The target is DEP84_29515, a UPF0434 family protein from Chloroflexota. Its binding site combines a short helical stretch with neighbouring loops, offering hydrophobic side chains, exposed backbone and several charged residues.

Target sequence: MDKLAGEPVYQGGSAPTGTDAPEVKPLDESELGGEISQELLDILVCPLDKGPLELIDGGKWLLNPRNGYRYPIRGGIPIMLIEEGEKYQDPSLIRATL

The starting design is an 86-residue minibinder: MSKEEEKKKVAKELFERIVEFMQAFFERFEGLKYTKEELYDALAEVFEEKVSDYDPEELEEILNNKKKFKRFFTDIYVKFYKKIFS

Backbone model:
Amino acid sequence: MDKLAGEPVYQGGSAPTGTDAPEVKPLDESELGGEISQELLDILVCPLDKGPLELIDGGKWLLNPRNGYRYPIRGGIPIMLIEEGEKYQDPSLIRATL
Amino acid sequence: MSKEEEKKKVAKELFERIVEFMQAFFERFEGLKYTKEELYDALAEVFEEKVSDYDPEELEEILNNKKKFKRFFTDIYVKFYKKIFS
């Protein structure tokens, strides 16, 4: 049993590339969007601060302009999780700077 | 009418309104991963858990106040989404 090489090297080049296989593949923004009813859009608020959201980028995101949180829309379905808003936050989109 | 009967009536009306807003959502998921019945049952479960702590008077306020309804609906939607995609 090799136990103390101190160097976890896989002989034969089976390197760890597969273990980090991107479940985390780049977000494909071309897959975002889809039709969403205006009535649903009118009633959704940010799950964090309960304030209004803006539909942006051709219908790909719901933006909270107060903190830059963005919620992706996949197949017309808004992913209204605080974790998603934080993950895709874009501070450059904040517009209500007080 | 007893408090329990009043609550059931108000809750039913509130749930029906929520379902109306969720119809487009159900149409997009029903064909891919979940049956419409599964989505409806998940929504109903989330709704029942949320309203268990409400009085009929509070539910009436949600029905009759646009801001309260939006907040209540968004919370239901978030919890429903987590249930479907957790």

All structures and binding outcomes here are computed rather than measured in experiments.

At the start, helix 1 of the binder presents F21, F25, R28 and F29 to the target around E35, E39, I43 and I77. Helix 4, from binder F69 to K82, runs across target L40, I43, L44 and V45 and on to the target loop spanning I77 to L81. Changes are always in the binder, and each variant is compared with the parent sequence, meaning the best design so far.

For E20R, the model output is greatly improved binding to the target. Position 20 lies in helix 1, and neither glutamate nor arginine makes a lasting contact there, so direct contacts do not explain the gain. One possibility is that replacing a negative charge with a positive one suits the acidic target at longer range. E20R is carried forward into the parent sequence.

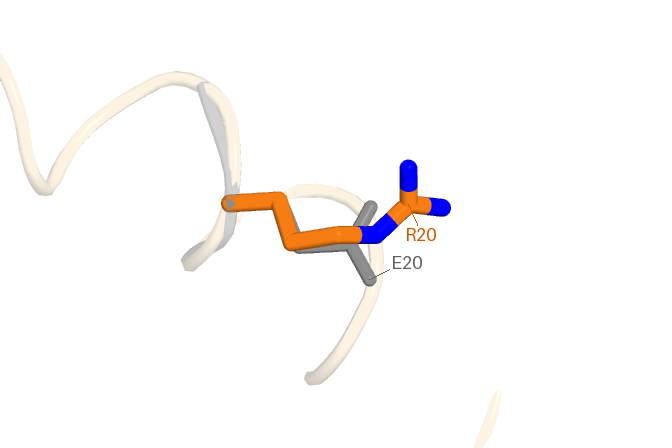
E20R, with the old binder overlaid on the new pose, the old side chain gray and the new one orange; target residues, blue in close-ups, are too distant to appear here. Only one of the repeated predictions is pictured each time, with dashes for its possible hydrogen bonds; some don't hold up in repeat predictions, and the text doesn't count them.

The predicted outcome of Y81I is a complex of about the same stability. In helix 4, the tyrosine lies against target I77, I79 and L81, whereas the smaller isoleucine reaches only L81. Binder F85 now meets target I79, which may make up for the loss. The parent sequence keeps Y81.

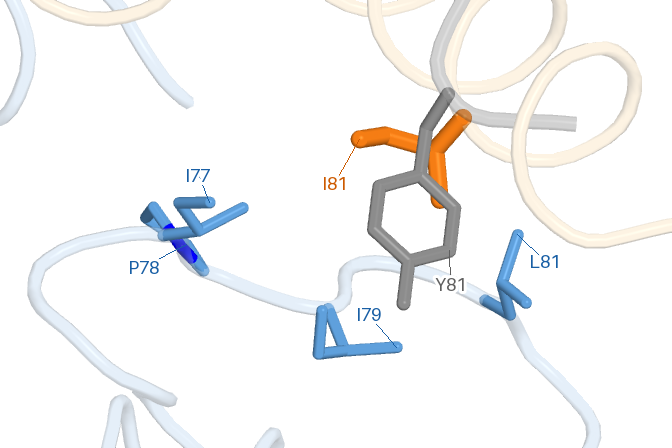
Y81I beside target I77, P78, I79 and L81.

With Y77F, the binder is predicted to hold the target less firmly. This helix 4 tyrosine rests its ring against target L44, P78 and M80 and hydrogen bonds to the backbone of P78. Phenylalanine preserves the ring contacts but has no hydroxyl to make the bond, which suggests that the bond itself contributes to binding. Y77 stays.

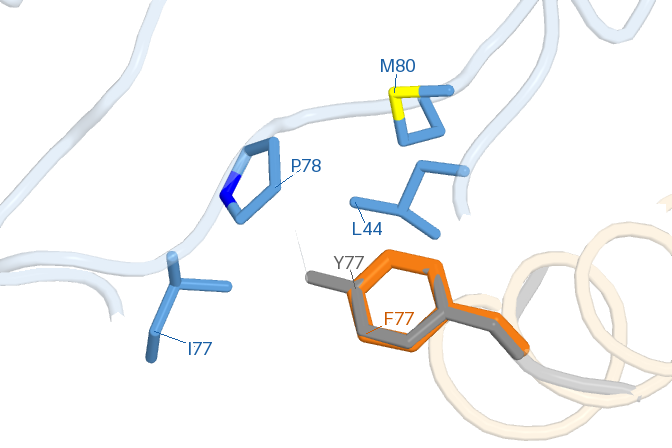
Y77F with target L44, I77, P78 and M80.

For F73Q, the model reports severely impaired binding. The phenylalanine, on helix 4, sits against a hydrophobic patch formed by target L40, I43 and L44. The variant cannot be placed reliably on the target, so its contacts are unknown, but a polar amide is probably a poor substitute for a ring on such a surface. The change is dropped.

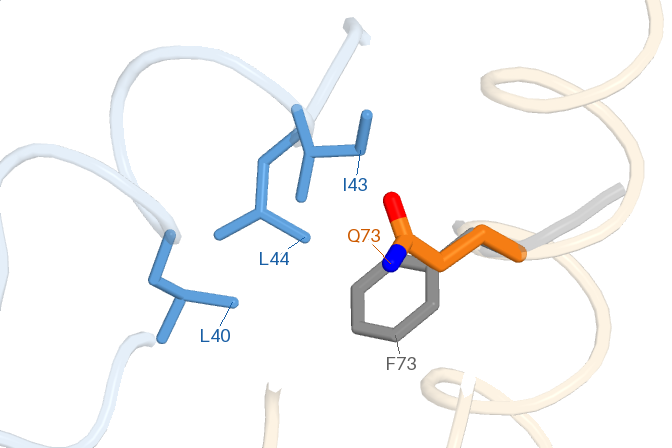
F73Q overlaid on the earlier design's pose, with target L40, I43 and L44.

R28H leaves the computed stability of the complex about unchanged. In the parent sequence, this helix 1 arginine hydrogen bonds to the backbone of target E35 and leans against E35 and G76. Histidine bonds to the backbone of target E35 and G75 and touches G76 and I77. A different polar side chain therefore seems able to serve these loops, though without an advantage, and R28 remains.

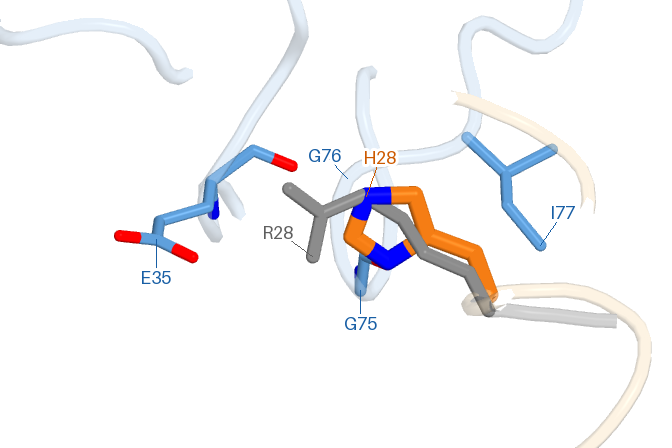
R28H, with the old binder overlaid on the new pose, near target E35, G75, G76 and I77.

With T74S, the binder is expected to hold the target about as firmly. The helix 4 threonine contacts target V45 and hydrogen bonds to its backbone; serine, a methyl group smaller, only grazes target V45, P47 and K50. Binder F73 and Y77 also lose touch with target L44, and binder R28 no longer leans against target E35. A new salt bridge between binder D75 and target K50 may offset these losses. The parent sequence retains T74.

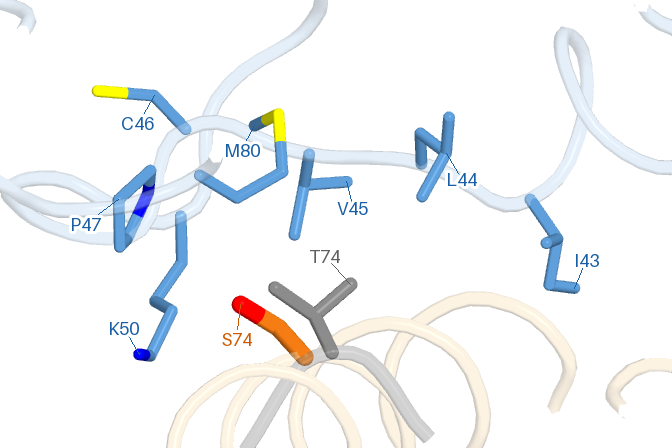
T74S among target I43, L44, V45, C46, P47, K50 and M80.

The model output for Y77A is greatly impaired binding. Alanine removes both the hydroxyl that bonds to the backbone of target P78 and the ring that covers target L44, P78 and M80, and no dependable bound arrangement emerges. The penalty is larger than for Y77F, suggesting that ring and hydroxyl each contribute. The tyrosine is kept.

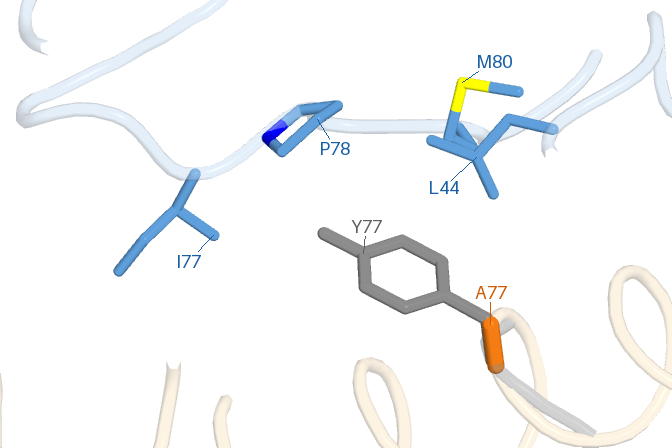
Y77A overlaid on the earlier design's pose, with target L44, I77, P78 and M80.

F73W is predicted to destabilize the complex. Tryptophan reaches target L40, I43 and L44, just as phenylalanine does, but binder Y77 loses its contact with L44. Binder R28 also stops leaning against target E35 while gaining a hydrogen bond to the backbone of target G75. The larger ring may disturb the fit of its neighbours, and it is not adopted.

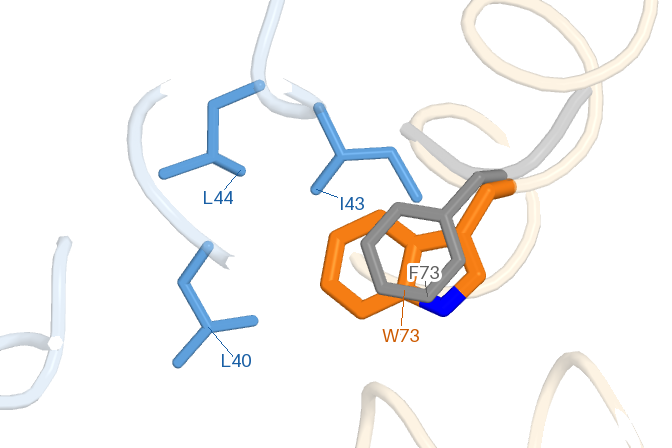
F73W against target L40, I43 and L44.

With L32Q, the modelled hold on the target is about as firm as before. Neither leucine nor glutamine makes a persistent target contact from this helix 1 position, which is consistent with a switch from hydrophobic to polar mattering little. The parent sequence is unchanged.

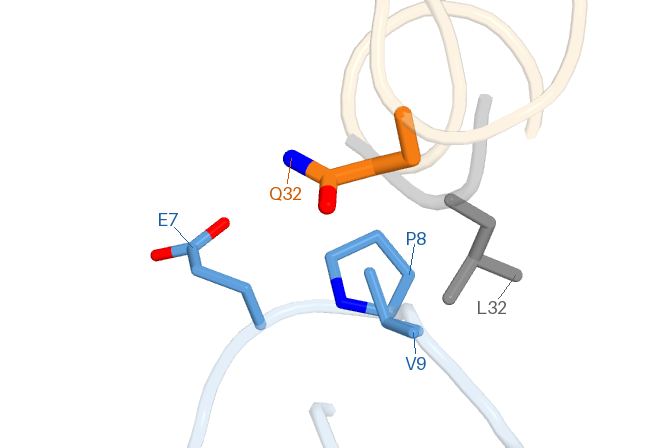
L32Q, with the old binder overlaid on the new pose, and target E7, P8 and V9.

For R28M together with F73V, the model gives much poorer binding. Methionine retains contact with target G76 but loses the arginine's hold on target E35, including the backbone hydrogen bond. Valine reaches only target I43, giving up L40 and L44. Either loss could be costly, and this variant cannot separate them. Neither change is kept.

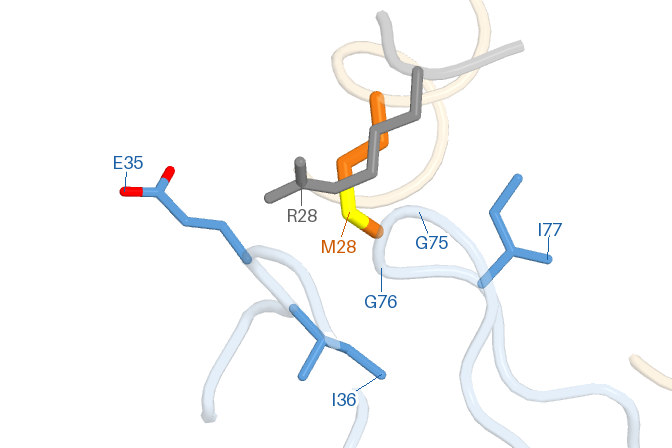
R28M with target E35, I36, G75, G76 and I77.

The computed outcome of K82D with S86N is an essentially unchanged complex. Lysine on helix 4 lies against target L81, while the shorter aspartate has no regular partner. At the binder's terminal loop, asparagine brushes that same leucine, where serine had no lasting contact. The lysine contact appears dispensable in this setting, but the pair offers no gain and is set aside.

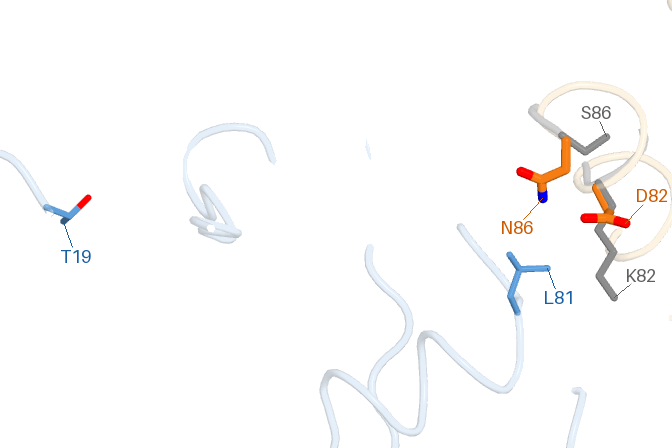
K82D and S86N with target T19 and L81.

With V78E and S86Q, the binder is predicted to grip the target less firmly. The helix 4 valine touches target M80; glutamate instead meets target L81 and brings its negative charge close to target E83. Binder T74 gains a contact with target P47, while binder position 86 has no steady partner before or after. Lost hydrophobic contact and charge repulsion are plausible causes, although the two changes are not tested separately. Both are discarded.

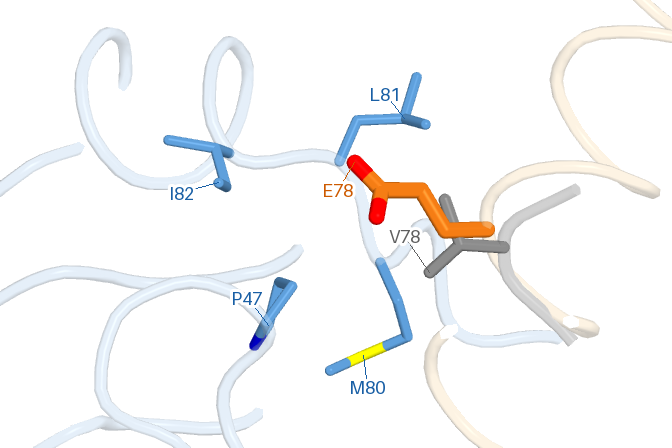
V78E near target P47, M80, L81 and I82.

Model output for V78F shows severely impaired binding. The valine's contact with target M80 has no trustworthy counterpart to inspect, because the variant's placement is uncertain. Phenylalanine is hydrophobic too, so the likely difficulty is its bulk in a space that suits a small side chain. V78 stays.

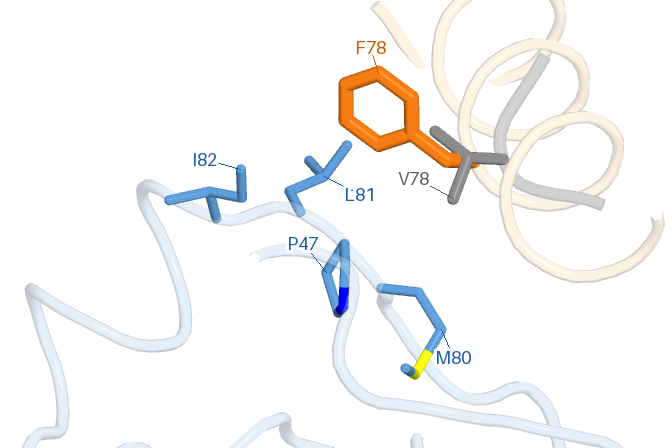
V78F near target P47, M80, L81 and I82.

F21I is predicted to stabilize the complex. From helix 1, phenylalanine contacts target E39 and I43, while isoleucine contacts E39 and L40. The compact, branched side chain may fit better against the target helix, where binder helix 4 already covers I43. F21I joins E20R in the parent sequence.

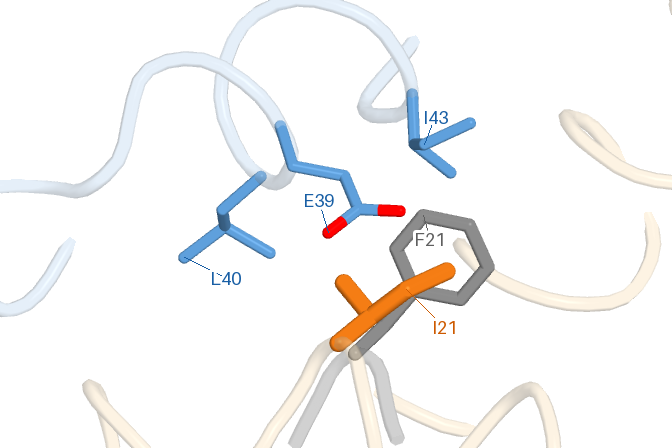
F21I beside target E39, L40 and I43.

With R28L and F73Y, the expected hold on the target is far weaker. In the current parent sequence, R28 forms both a salt bridge and a backbone hydrogen bond with target E35. Leucine can make neither, though it still touches target G76 and I77. Tyrosine preserves the contacts with target L40, I43 and L44, but brings a hydroxyl to a hydrophobic patch. The penalty could come from either change or both, and the pair is rejected.

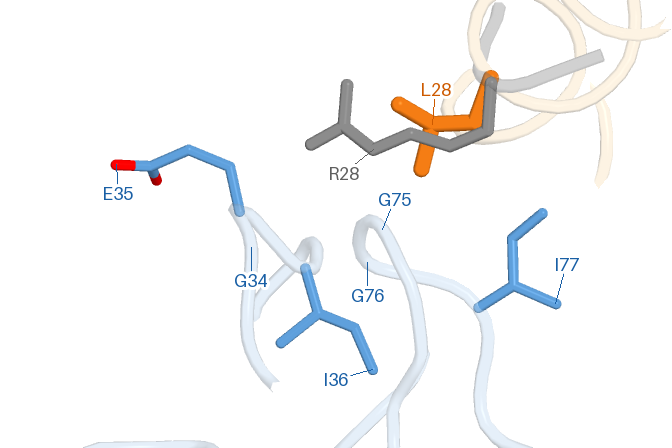
R28L with target G34, E35, I36, G75, G76 and I77.

The predicted outcome of F25V with F29L is a more stable complex. Both helix 1 phenylalanines rest against target I77 in the parent sequence. Afterwards, L29 maintains that contact, V25 lightly touches target L40, and the binder shifts on the target. Smaller hydrophobic side chains may let the helix settle more favourably, but neither change can be credited alone. Both are carried forward.

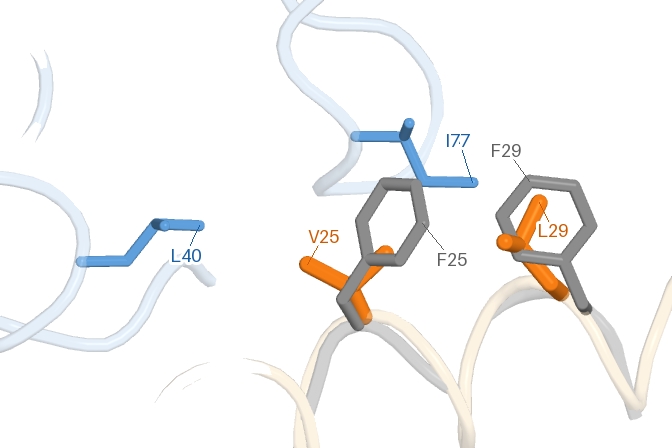
F25V and F29L, with the old binder overlaid on the new pose, beside target L40 and I77.

For L32R, the model returns essentially unaltered binding. The binder's placement shifts, yet arginine, like leucine, finds no consistent partner on the target. Taken with L32Q, this suggests that position 32 has little influence on the interface. The parent sequence keeps its leucine.

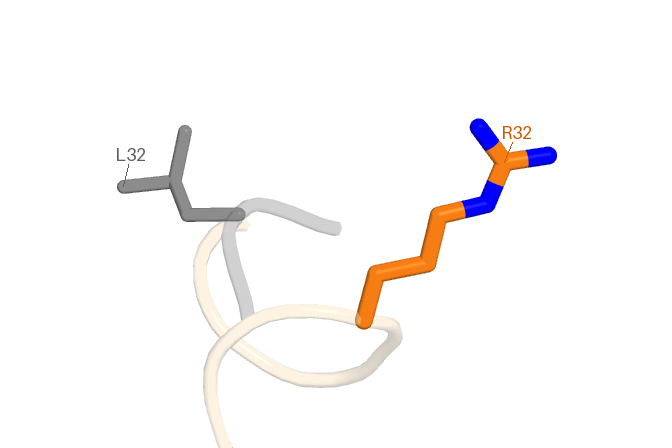
L32R, with the old binder overlaid on the new pose and no target residue near enough to draw.

K82R leaves the predicted stability of the complex about where it was. Arginine preserves the lysine's contact with target L81 and adds a salt bridge to target E83. Salt bridges at the edge of an interface often yield little because the charges already interact well with water, and that may apply here. K82 is retained.

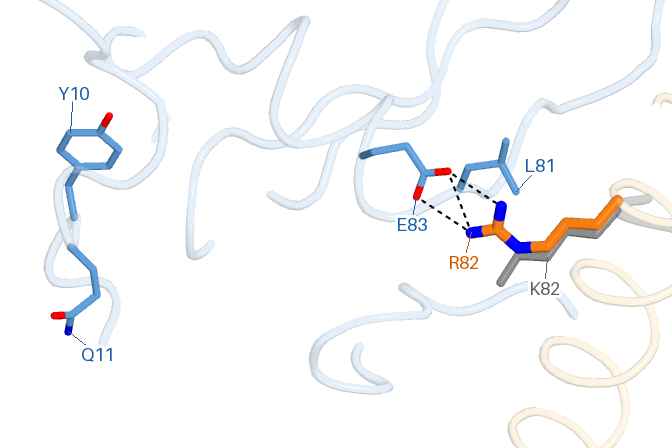
K82R with target Y10, Q11, L81 and E83.

With E27K, the binder holds the target about as firmly in the model. Its placement shifts, but neither side chain at this helix 1 position engages the target steadily. The charge reversal resembles E20R without repeating its benefit, so added positive charge alone does not seem sufficient. The change is not taken up.

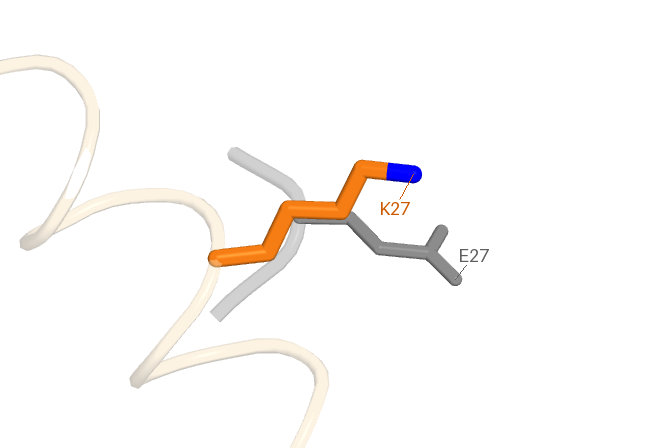
E27K, with no target residue near enough to draw.

The best design overall carries E20R, F21I, F25V and F29L. Its predicted binding is far better than that of the starting design, and its interface is modelled with confidence.

Final sequence: MSKEEEKKKVAKELFERIVRIMQAVFERLEGLKYTKEELYDALAEVFEEKVSDYDPEELEEILNNKKKFKRFFTDIYVKFYKKIFS

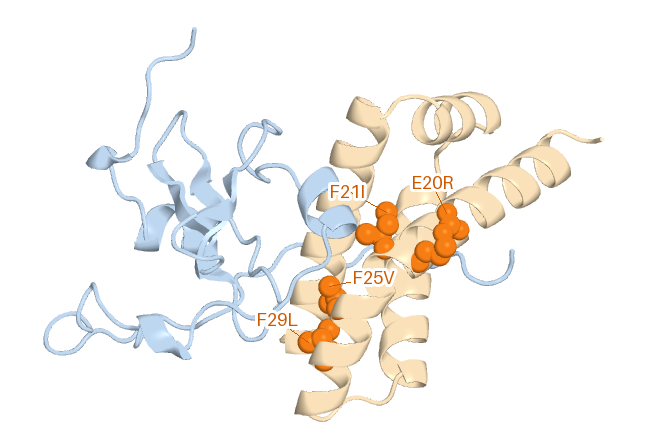
The whole final complex, with the target pale blue, the binder pale orange and the side chains that differ from the start as orange spheres.

The predictions favor a binder anchored by closely fitted side chains on helix 4. They prefer phenylalanine at position 73 against target L40, I43 and L44; tyrosine at 77, with its ring on target L44, P78 and M80 and its hydroxyl at the P78 backbone; and a small hydrophobic valine at 78 against target M80. Around these, binder K70 and T74 bond to the backbone of target D42 and V45, although position 70 is untested. Binder positions 32, 74, 81 and 82 tolerate the substitutions tried.

On helix 1, the predictions favor aliphatic side chains over the original rings: isoleucine at 21, and valine at 25 together with leucine at 29. Position 28 does well with arginine or histidine, both of which bond to the backbone of target E35. Arginine at 20 is strongly favored over glutamate, for reasons the contacts do not reveal.

The changes to avoid, on these predictions, are glutamine or tryptophan at binder position 73, loss of the hydroxyl or ring at 77, and a bulky ring or probably a negative charge at 78. A nonpolar residue at 28 combined with valine or tyrosine at 73 is also strongly disfavored.